A histidine on one of the target's helices sits at the center of this binding site, with nanobody side chains gathered around its ring. The target is a bacterial protein containing a tyrosine-specific protein phosphatase domain.

Target sequence: MANTYWVVPGRFLAGEYPGATNRRQAADRVRTLLRAGIDHFFDLTQPRDRLEPYAEIAAREADRLNTTVTHARHPIRDMNVPRNPQDMTDILDAIDTVLEEGGNVYVHCWGGVGRTGTVVGCWLVRHGMTGEQALDQIADWWRGVEKSWYHPRSPQTHEQRAYIRYWAEP

Starting nanobody: EVQLQASGGGLVQAGGSLRLSCAASRSLFDIIDTGWYRQAPGKQRELVASISRDGRTYYPDSVKGRFAISRDNAENTVYLQMNSLKPEDTAVYYCNTNLEDNKEFWGQGTQVTVSS

Predicted starting complex, target first:
């Protein structure tokens, strides 16, 4: 699927919202992710983002491929960071649990830029990078994403970048 | 075409205060946030304050409680009030405004020098 990057090749993918108002387009995008091995969708969007739900489409496409999927919502306000550090820790724990159990994760927000980049950055710090290394790594991956032509930075806001830079587990 | 004018720097004794201004050349719409950064010689640029469109502020621990960011939308200006200044705060200070179309504007730097 376009506008995605592998955080862990074959295991942890990050990117934009896989749904669409056109149901066939949403099915095609979800099927592409399922064929890439994704079986756990981590949805960082909120209902107020007013995006067309894709979870039913994902379940149907998984059934057609004789597999199952999990959709879990871990909402973060658009252009923001979690207000409680425990919320980020919970997201990272959930990702790591899936990976340890042999599952494959897709983390997304709406655009795949701000909230997604924030989660990826904190995950990288948890797994051994400094905050600066995590930001540099995301920038390198982001340059390979077509959307980076229009959105040169991931994550987007000054606060999101500082959140990664200073991320410390509570 | 937008220009940001950062001003208000100068020489101040330790314990003193300065107020920096970041003024846009015209009204901006669809602002995501504005940040103040500082850069000391030989160091990387670091964020010292930010203010979002909805007014939420952020400060790193090194300046929390001493620095305050605020916004005056009528004047297209963002302020950084710096109190209890220390020699370690000596740096060139820059502002950066992000817009929703992912355009980013940097102001020219303003020198802040804190003498002991």
């Amino acid at each position: 699927m376009a506008n995605t990057y592998w955080v862990v090749p074959g295991r942890f993918l990050a990117g934009e919202y896989p749904g669409a108002t056109n149901r066939r387009q949403a099915a095609d995008r979800v099927r592409t992710l399922l064929r890439a091995g994704i079986d756990h969708f981590f949805d960082l969007t909120q209902p107020r983002d007013r995006l067309e739900p894709y979870a039913e489409i994902a379940a149907r496409e998984a059934d057609r491929l004789n597999t199952t999927v999990t959709h879990a919502r871990h909402p973060i306000r658009d252009m923001n960071v979690p207000r409680n550090p425990q919320d980020m820790t919970d997201i990272l724990d959930a990702i790591d649990t899936v990976l340890e159990e042999g599952g494959n994760v897709y983390v997304h927000c709406w655009g795949g830029v701000g909230r997604t980049g924030t989660v990826v950055g904190c995950w990288l710090v948890r797994h051994g990078m400094t905050g600066e290394q995590a930001l540099d790594q995301i920038a390198d991956w982001w340059r390979g994403v077509e959307k980076s032509w229009y959105h040169p930075r991931s994550p987007q806001t000054h606060e999101q970048r500082a959140y990664i830079r200073y991320w410390a587990e509570p | 075409e937008v220009q940001l004018q950062a001003s208000g720097g100068g020489l101040v004794q330790a314990g003193g205060s300065l107020r920096l201004s970041c003024a846009a050349s015209r009204s901006l719409f669809d602002i995501i946030d504005t940040g103040w950064y500082r850069q000391a010689p030989g160091k990387q640029r670091e964020l010292v304050a930010s203010i979002s469109r909805d007014g939420r502020t952020y400060y790193p621990d090194s300046v929390k409680g001493r620095f305050a960011i605020s916004r005056d939308n009528a004047e297209n200006t963002v302020y950084l009030q710096m109190n209890s200044l220390k020699p370690e705060d000596t740096a060139v200070y820059y502002c950066n405004t992000n817009l929703e179309d992912n355009k980013e504007f940097w102001g020219q730097g303003t020198q802040v020098t804190v003498s002991s």

Residues are numbered sequentially along each chain, not by an antibody scheme. Every structure and every shift in binding described here is computed, and none has been checked by experiment.

That histidine is the target's His158. In the starting model, the binder reaches it with Asp33 in CDR1, Tyr37 and Leu47 in the framework, and Asn96 and Asn98 in CDR3. The binder's CDR3 also lies along the target loop carrying His151, Pro152 and Arg153. Its CDR2 meets the target's Glu159 and Ala162 on the helix, and Arg77 and Asn80 on another loop.

The first candidate, Asp54Gly + Asn98Leu + Leu99Ser, is predicted to destabilize the complex severely. The binder's Asp54 forms a salt bridge with the target's Arg77, its Asn98 hydrogen-bonds to the target's Arg153 and His158, and its Leu99 has no consistent partner. Glycine and leucine cannot supply those polar side-chain interactions, and the variant has no reliable placement on the target. With the mutations made together, none can be singled out, and the starting design stays.

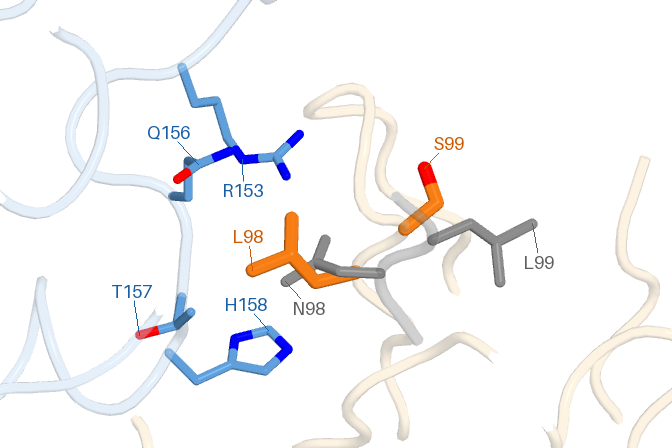
Asn98Leu and Leu99Ser are overlaid on the earlier pose near the target's Arg153, Gln156, Thr157 and His158, with old side chains gray, new ones orange and target residues blue. These views use one predicted model apiece and draw its polar contacts as dashes; the text follows the consensus of the predictions, so the two can differ.

Gly35Asp, in CDR1, brings a large predicted loss. The binder's glycine only grazes the target's His158, and with aspartate the model finds no convincing way to dock. A charged side chain probably has too little room in the crowded surroundings of the histidine, so glycine is kept.

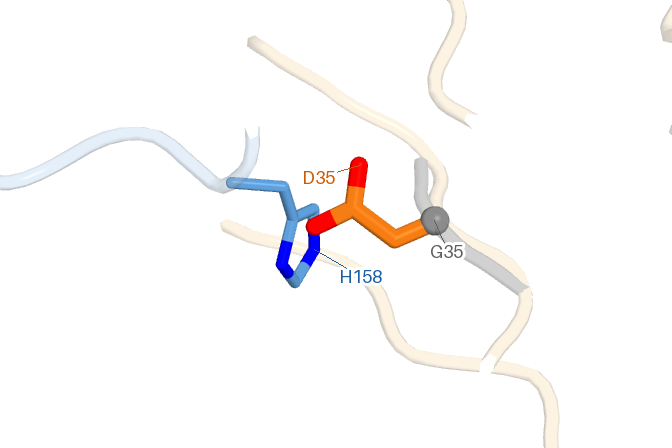
Gly35Asp is overlaid on the earlier pose beside the target's His158.

Tyr58Trp, in CDR2, is predicted to stabilize the complex. The binder's tyrosine rests against the target's Glu159 and Ala162, and tryptophan keeps those contacts while extending to Tyr166, further along the helix. Alanine's small side chain leaves space for a broad ring, and the larger indole plausibly covers more of this surface. This candidate becomes the best design so far.

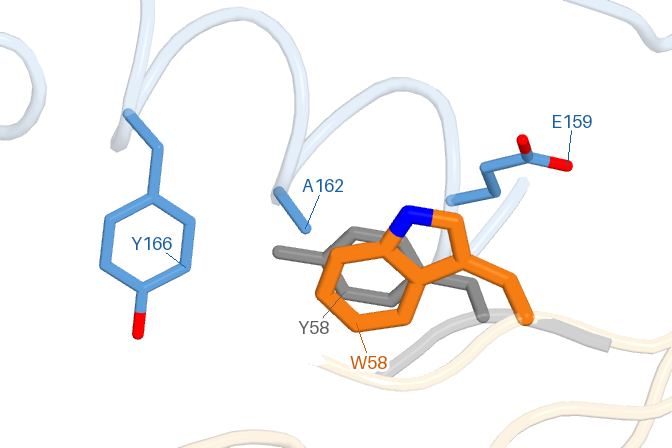
Tyr58Trp is shown with the target's Glu159, Ala162 and Tyr166.

Asp101Gly, in CDR3, is predicted to be damaging. The binder's aspartate has no lasting contact with the target, and the glycine merely brushes the target's Tyr150. The contacts do not explain the loss, although glycine could make the loop more flexible. The mutation is set aside.

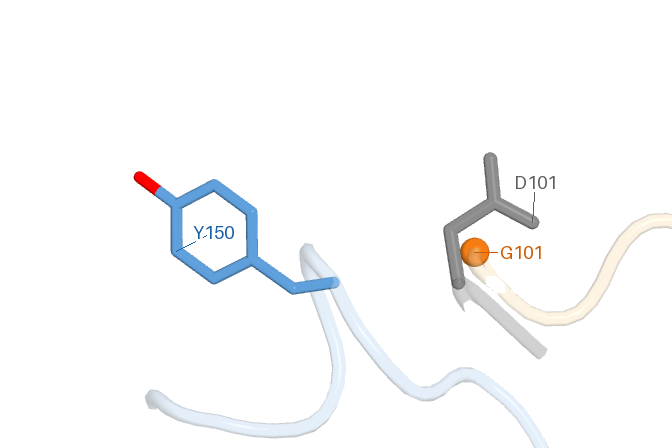
Asp101Gly is shown near the target's Tyr150.

For Thr34Val, in CDR1, the result is a predicted loss. Both threonine and valine make only glancing contact with the target's His158, so the interface offers no clear reason. The two are similar in shape, which suggests that threonine's hydroxyl may have a role within the binder itself. Threonine stays.

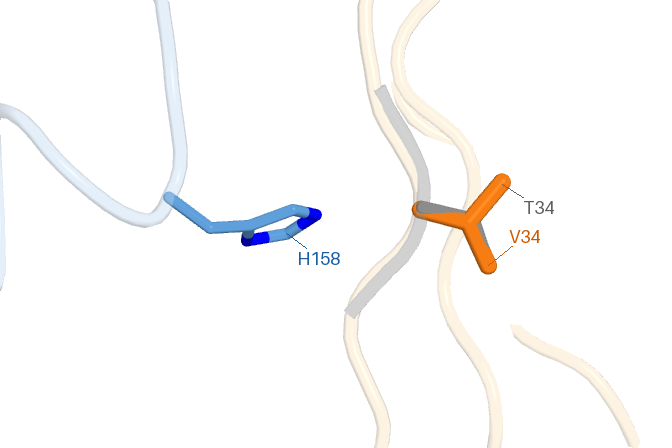
Thr34Val is shown next to the target's His158.

Asp33Asn is predicted to be highly damaging. The binder's Asp33 lies against the target's Thr157 and His158 and hydrogen-bonds to the backbone of His158, whereas the asparagine variant settles into no dependable pose. Backbone NH groups near the start of a helix are favorable partners for a negative charge. Asparagine keeps the size but gives up that charge, which may be why so small a change costs so much. It is not adopted.

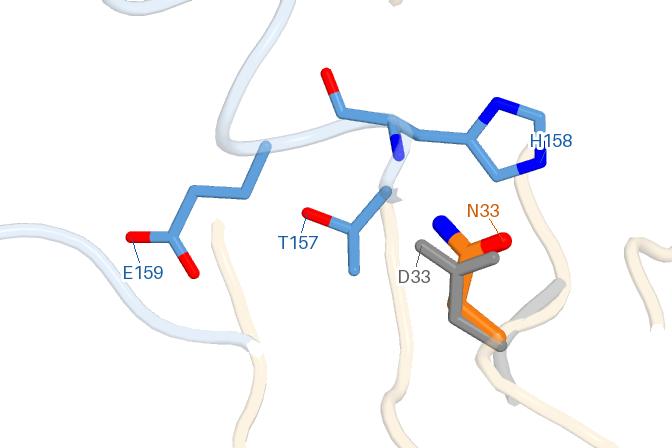
Asp33Asn is overlaid on the earlier pose with the target's Thr157, His158 and Glu159.

With Glu104Ile, in CDR3, the complex is predicted to be strongly destabilized. The binder's glutamate lies alongside the target's Arg153 and forms a salt bridge with it. Isoleucine offers the arginine no countercharge, and the model can no longer place the binder with confidence. The charge pair appears to help anchor CDR3, and Glu104 is retained.

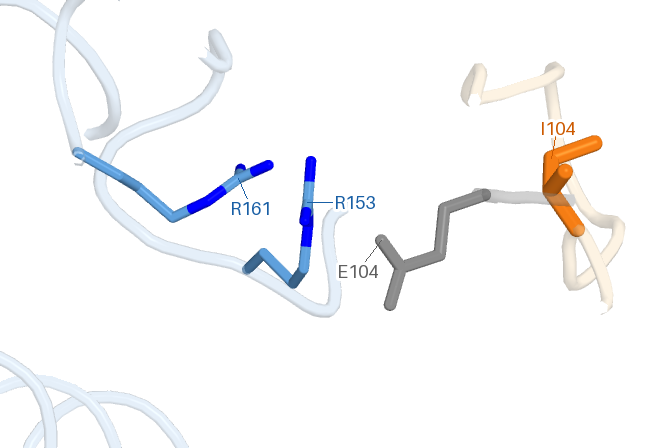
Glu104Ile is overlaid on the earlier pose near the target's Arg153 and Arg161.

Arg56Ile, in CDR2, is predicted to be advantageous. The binder's arginine presses against the target's Asn80 and forms a salt bridge with Glu159, while isoleucine only skims the target's Asn80 and Arg83. Elsewhere, the binder's Asn102 gains a backbone hydrogen bond with the target's Arg153. In the starting model Arg56 sits close to the target's Arg83, so relief from like-charge repulsion may outweigh the lost salt bridge. Ile56 joins Trp58 in the best design so far.

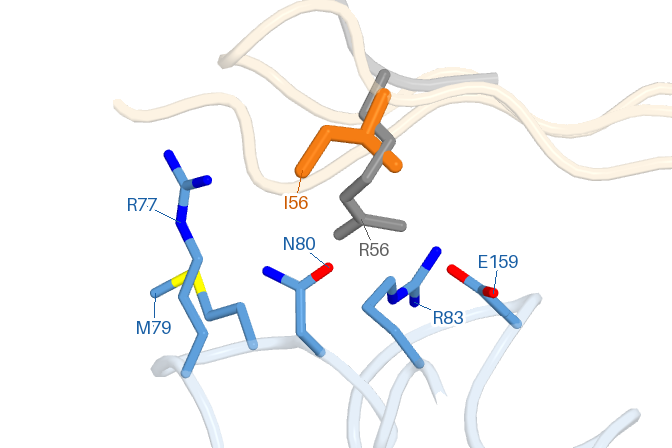
Arg56Ile is shown among the target's Arg77, Met79, Asn80, Arg83 and Glu159.

Phe29Ser + Ile32Val + Asp101Gly gives a predicted gain. In CDR1, the binder's position 29 has no regular target partner before or after. Its Ile32 contacts the target's Met79 and Thr157, and the smaller valine keeps only Met79. In CDR3, Asp101 lightly touches the target's Tyr150, His151 and Pro152, and glycine still grazes the first two. The binder's Asn98 also gains a hydrogen bond to the backbone of the target's Gln156, perhaps through a small settling of the loops.

No single mutation can take the credit. Asp101Gly alone is a predicted loss in an earlier design, so either its effect depends on context or its companions make up for it. All three are carried into the best design so far.

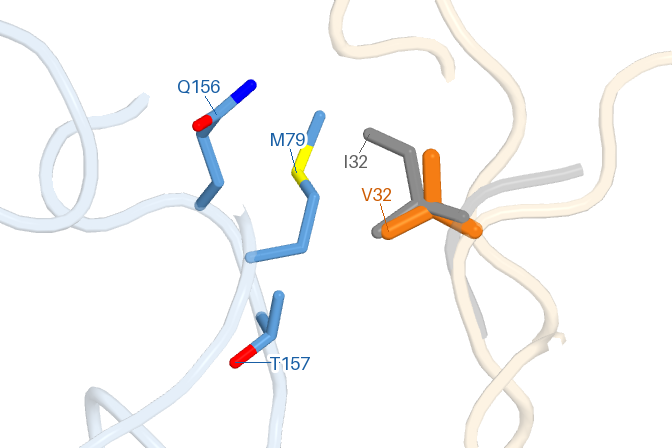
Ile32Val is shown with the target's Met79, Gln156 and Thr157.

Asp33Leu is predicted to destabilize the complex greatly. Where the binder's aspartate nestles against the target's Thr157 and His158, the leucine variant yields no trustworthy arrangement. Leucine has a similar branched shape, but its side chain cannot hydrogen-bond to the His158 backbone and would probably leave that polar group covered without a partner. Asp33 remains.

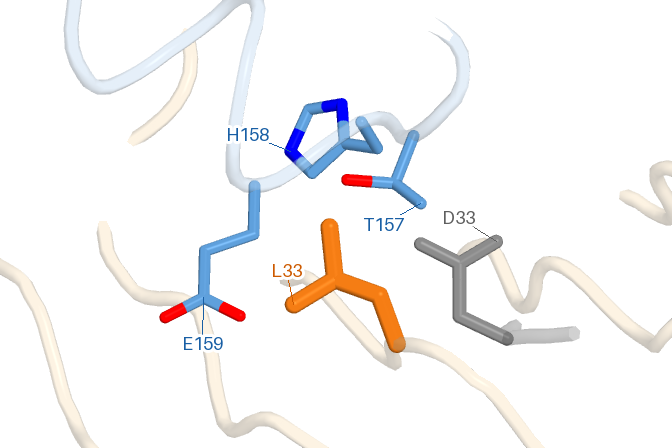
Asp33Leu is shown with the target's Thr157, His158 and Glu159.

The combination Asp33Tyr + Ser50His + Asn102Asp produces a steep predicted loss, with no credible docked structure. Tyrosine replaces the binder's aspartate at the target's His158 backbone with a bulky ring. Histidine enlarges the binder's Ser50, in CDR2, which only just reaches the target's His158 and Glu159. Aspartate puts a charge on the binder's position 102, where asparagine lies over the target's His151, Pro152 and Arg153 and hydrogen-bonds to the Arg153 backbone. Losing Asp33 could be enough, given the earlier candidates, but the effects cannot be separated. None is kept.

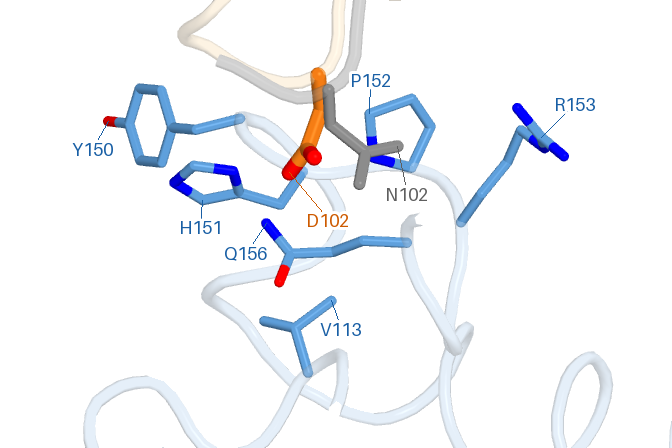
Asn102Asp is overlaid on the earlier pose near the target's Tyr150, His151, Pro152, Arg153 and Gln156.

Ser50Asp is predicted to be very damaging. In place of serine's faint contacts, the binder's aspartate sits against the target's His158, hydrogen-bonds to it and forms a salt bridge with Arg161. These interactions belong to a different pose, however, so they are not simply added to the existing interface. The original arrangement may not accommodate a larger, negative side chain so near the target's Glu159. Serine stays.

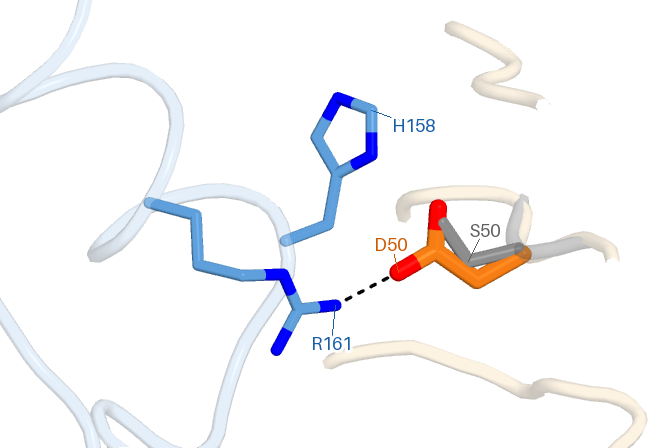
Ser50Asp is shown with the target's His158 and Arg161, with the earlier binder overlaid on the new pose.

Asn98Leu on its own leads to a large predicted loss. The binder's asparagine hydrogen-bonds to the target's Arg153, His158 and the backbone of Gln156, and leucine trades these bonds for packing against Gln156 and Thr157. The binder's Asn102 also stops packing against the target's Arg153, while its Pro60 gains contact with the target's Tyr166. The amide seems to tie the target's loop and central histidine to CDR3 in a way that nonpolar contact cannot replace. Asn98 is kept, and its loss may also account for part of the first candidate's result.

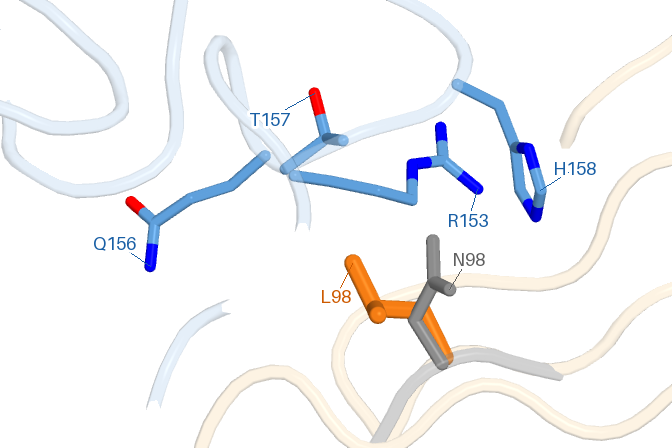
Asn98Leu is shown with the target's Arg153, Gln156, Thr157 and His158.

Asp33Glu is predicted to be severely destabilizing. Glutamate preserves the binder's negative charge, yet no well-defined pose remains. Its extra methylene probably carries the carboxylate beyond the spot where aspartate fits against the target's Thr157 and the His158 backbone. Together with the asparagine and leucine results, this suggests that both charge and length matter here. Aspartate stays.

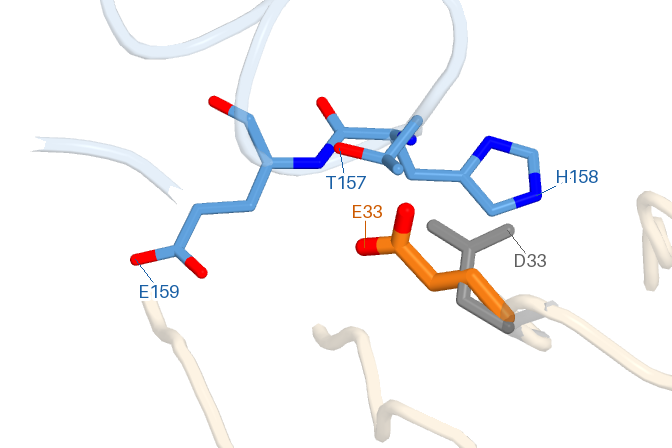
Asp33Glu is overlaid on the earlier pose with the target's Thr157, His158 and Glu159.

Asp54Glu, in CDR2, is predicted to be tolerated, with essentially no change. Either acid on the binder forms a salt bridge with the target's Arg77. A long, flexible arginine can presumably adjust to a longer partner more easily than a backbone group can. With nothing gained, the best design so far keeps Asp54.

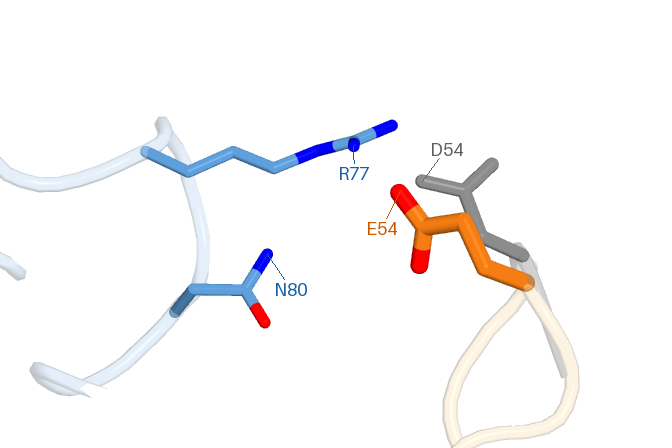
Asp54Glu is shown with the target's Arg77 and Asn80.

Asn98Leu + Asn102Gly + Glu104Asp, all in CDR3, is predicted to be heavily damaging. The binder's Leu98 again exchanges hydrogen bonds for packing on the target's Gln156 and Thr157. Its Gly102 only brushes the target's His151, Pro152 and Arg153, losing asparagine's close fit and its hydrogen bond to the Arg153 backbone. Its Asp104 keeps the salt bridge with Arg153 but no longer lies along that side chain. The binder's Gly35 also loses a backbone hydrogen bond with the target's His158. Since Asn98Leu alone brings a large predicted loss, the cost of the other two mutations is uncertain, and all are discarded.

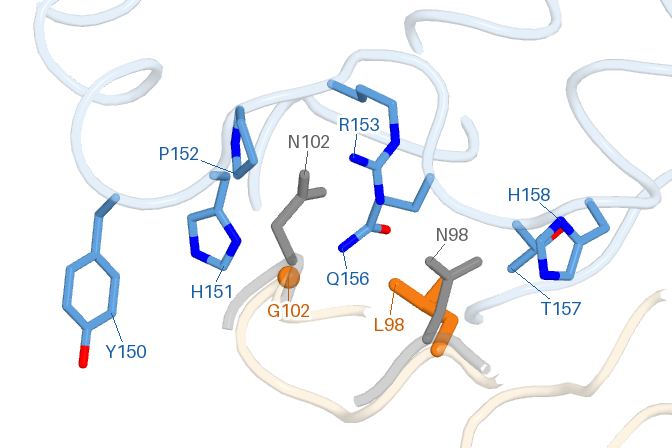
Asn102Gly and Asn98Leu are shown with the target's Tyr150, His151, Pro152, Arg153, Gln156, Thr157 and His158.

The best design overall carries Phe29Ser + Ile32Val + Arg56Ile + Tyr58Trp + Asp101Gly. It shows a large predicted gain over the starting nanobody, and its interface is modelled with confidence.

Final nanobody: EVQLQASGGGLVQAGGSLRLSCAASRSLSDIVDTGWYRQAPGKQRELVASISRDGITWYPDSVKGRFAISRDNAENTVYLQMNSLKPEDTAVYYCNTNLEGNKEFWGQGTQVTVSS

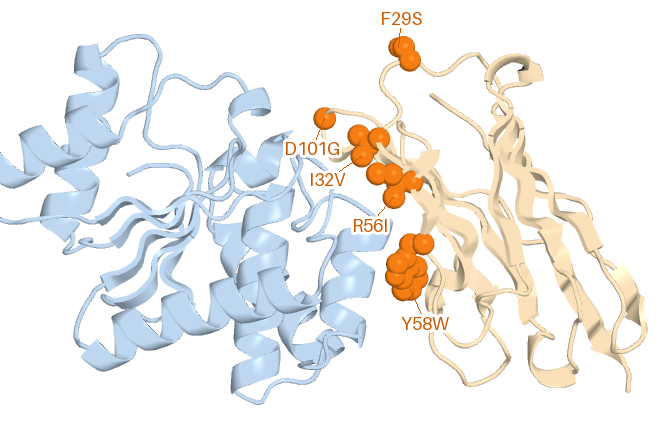
The whole final complex is shown with the target pale blue, the binder pale orange and the side chains that differ from the start as orange spheres.

Against this target, the predictions favor a closely fitted, largely polar core around His158. The binder's Asp33 supplies a short acid for the histidine's backbone, and its Asn98 supplies an amide linking the target's His158, Arg153 and Gln156. The binder's Tyr37, Leu47 and Asn96 complete the enclosure, though they are never varied here. Nearby, the models prefer the small Gly35 and Ser50 to aspartate, and Thr34 to valine. At the target's Arg153 they favor the binder's acidic Glu104, with Asn102 lying along the same loop.

The edges of the site appear more adaptable. The predictions favor a broad aromatic at binder position 58, covering the target's Glu159, Ala162 and Tyr166, and isoleucine over arginine at position 56, near the target's Arg83. Either acid serves at binder position 54 opposite the target's Arg77, and a small hydrophobic residue at 32 maintains contact with the target's Met79. They argue against changing the length or charge of Asp33, replacing Asn98 or Glu104 with a nonpolar side chain, and crowding the central histidine with new charges.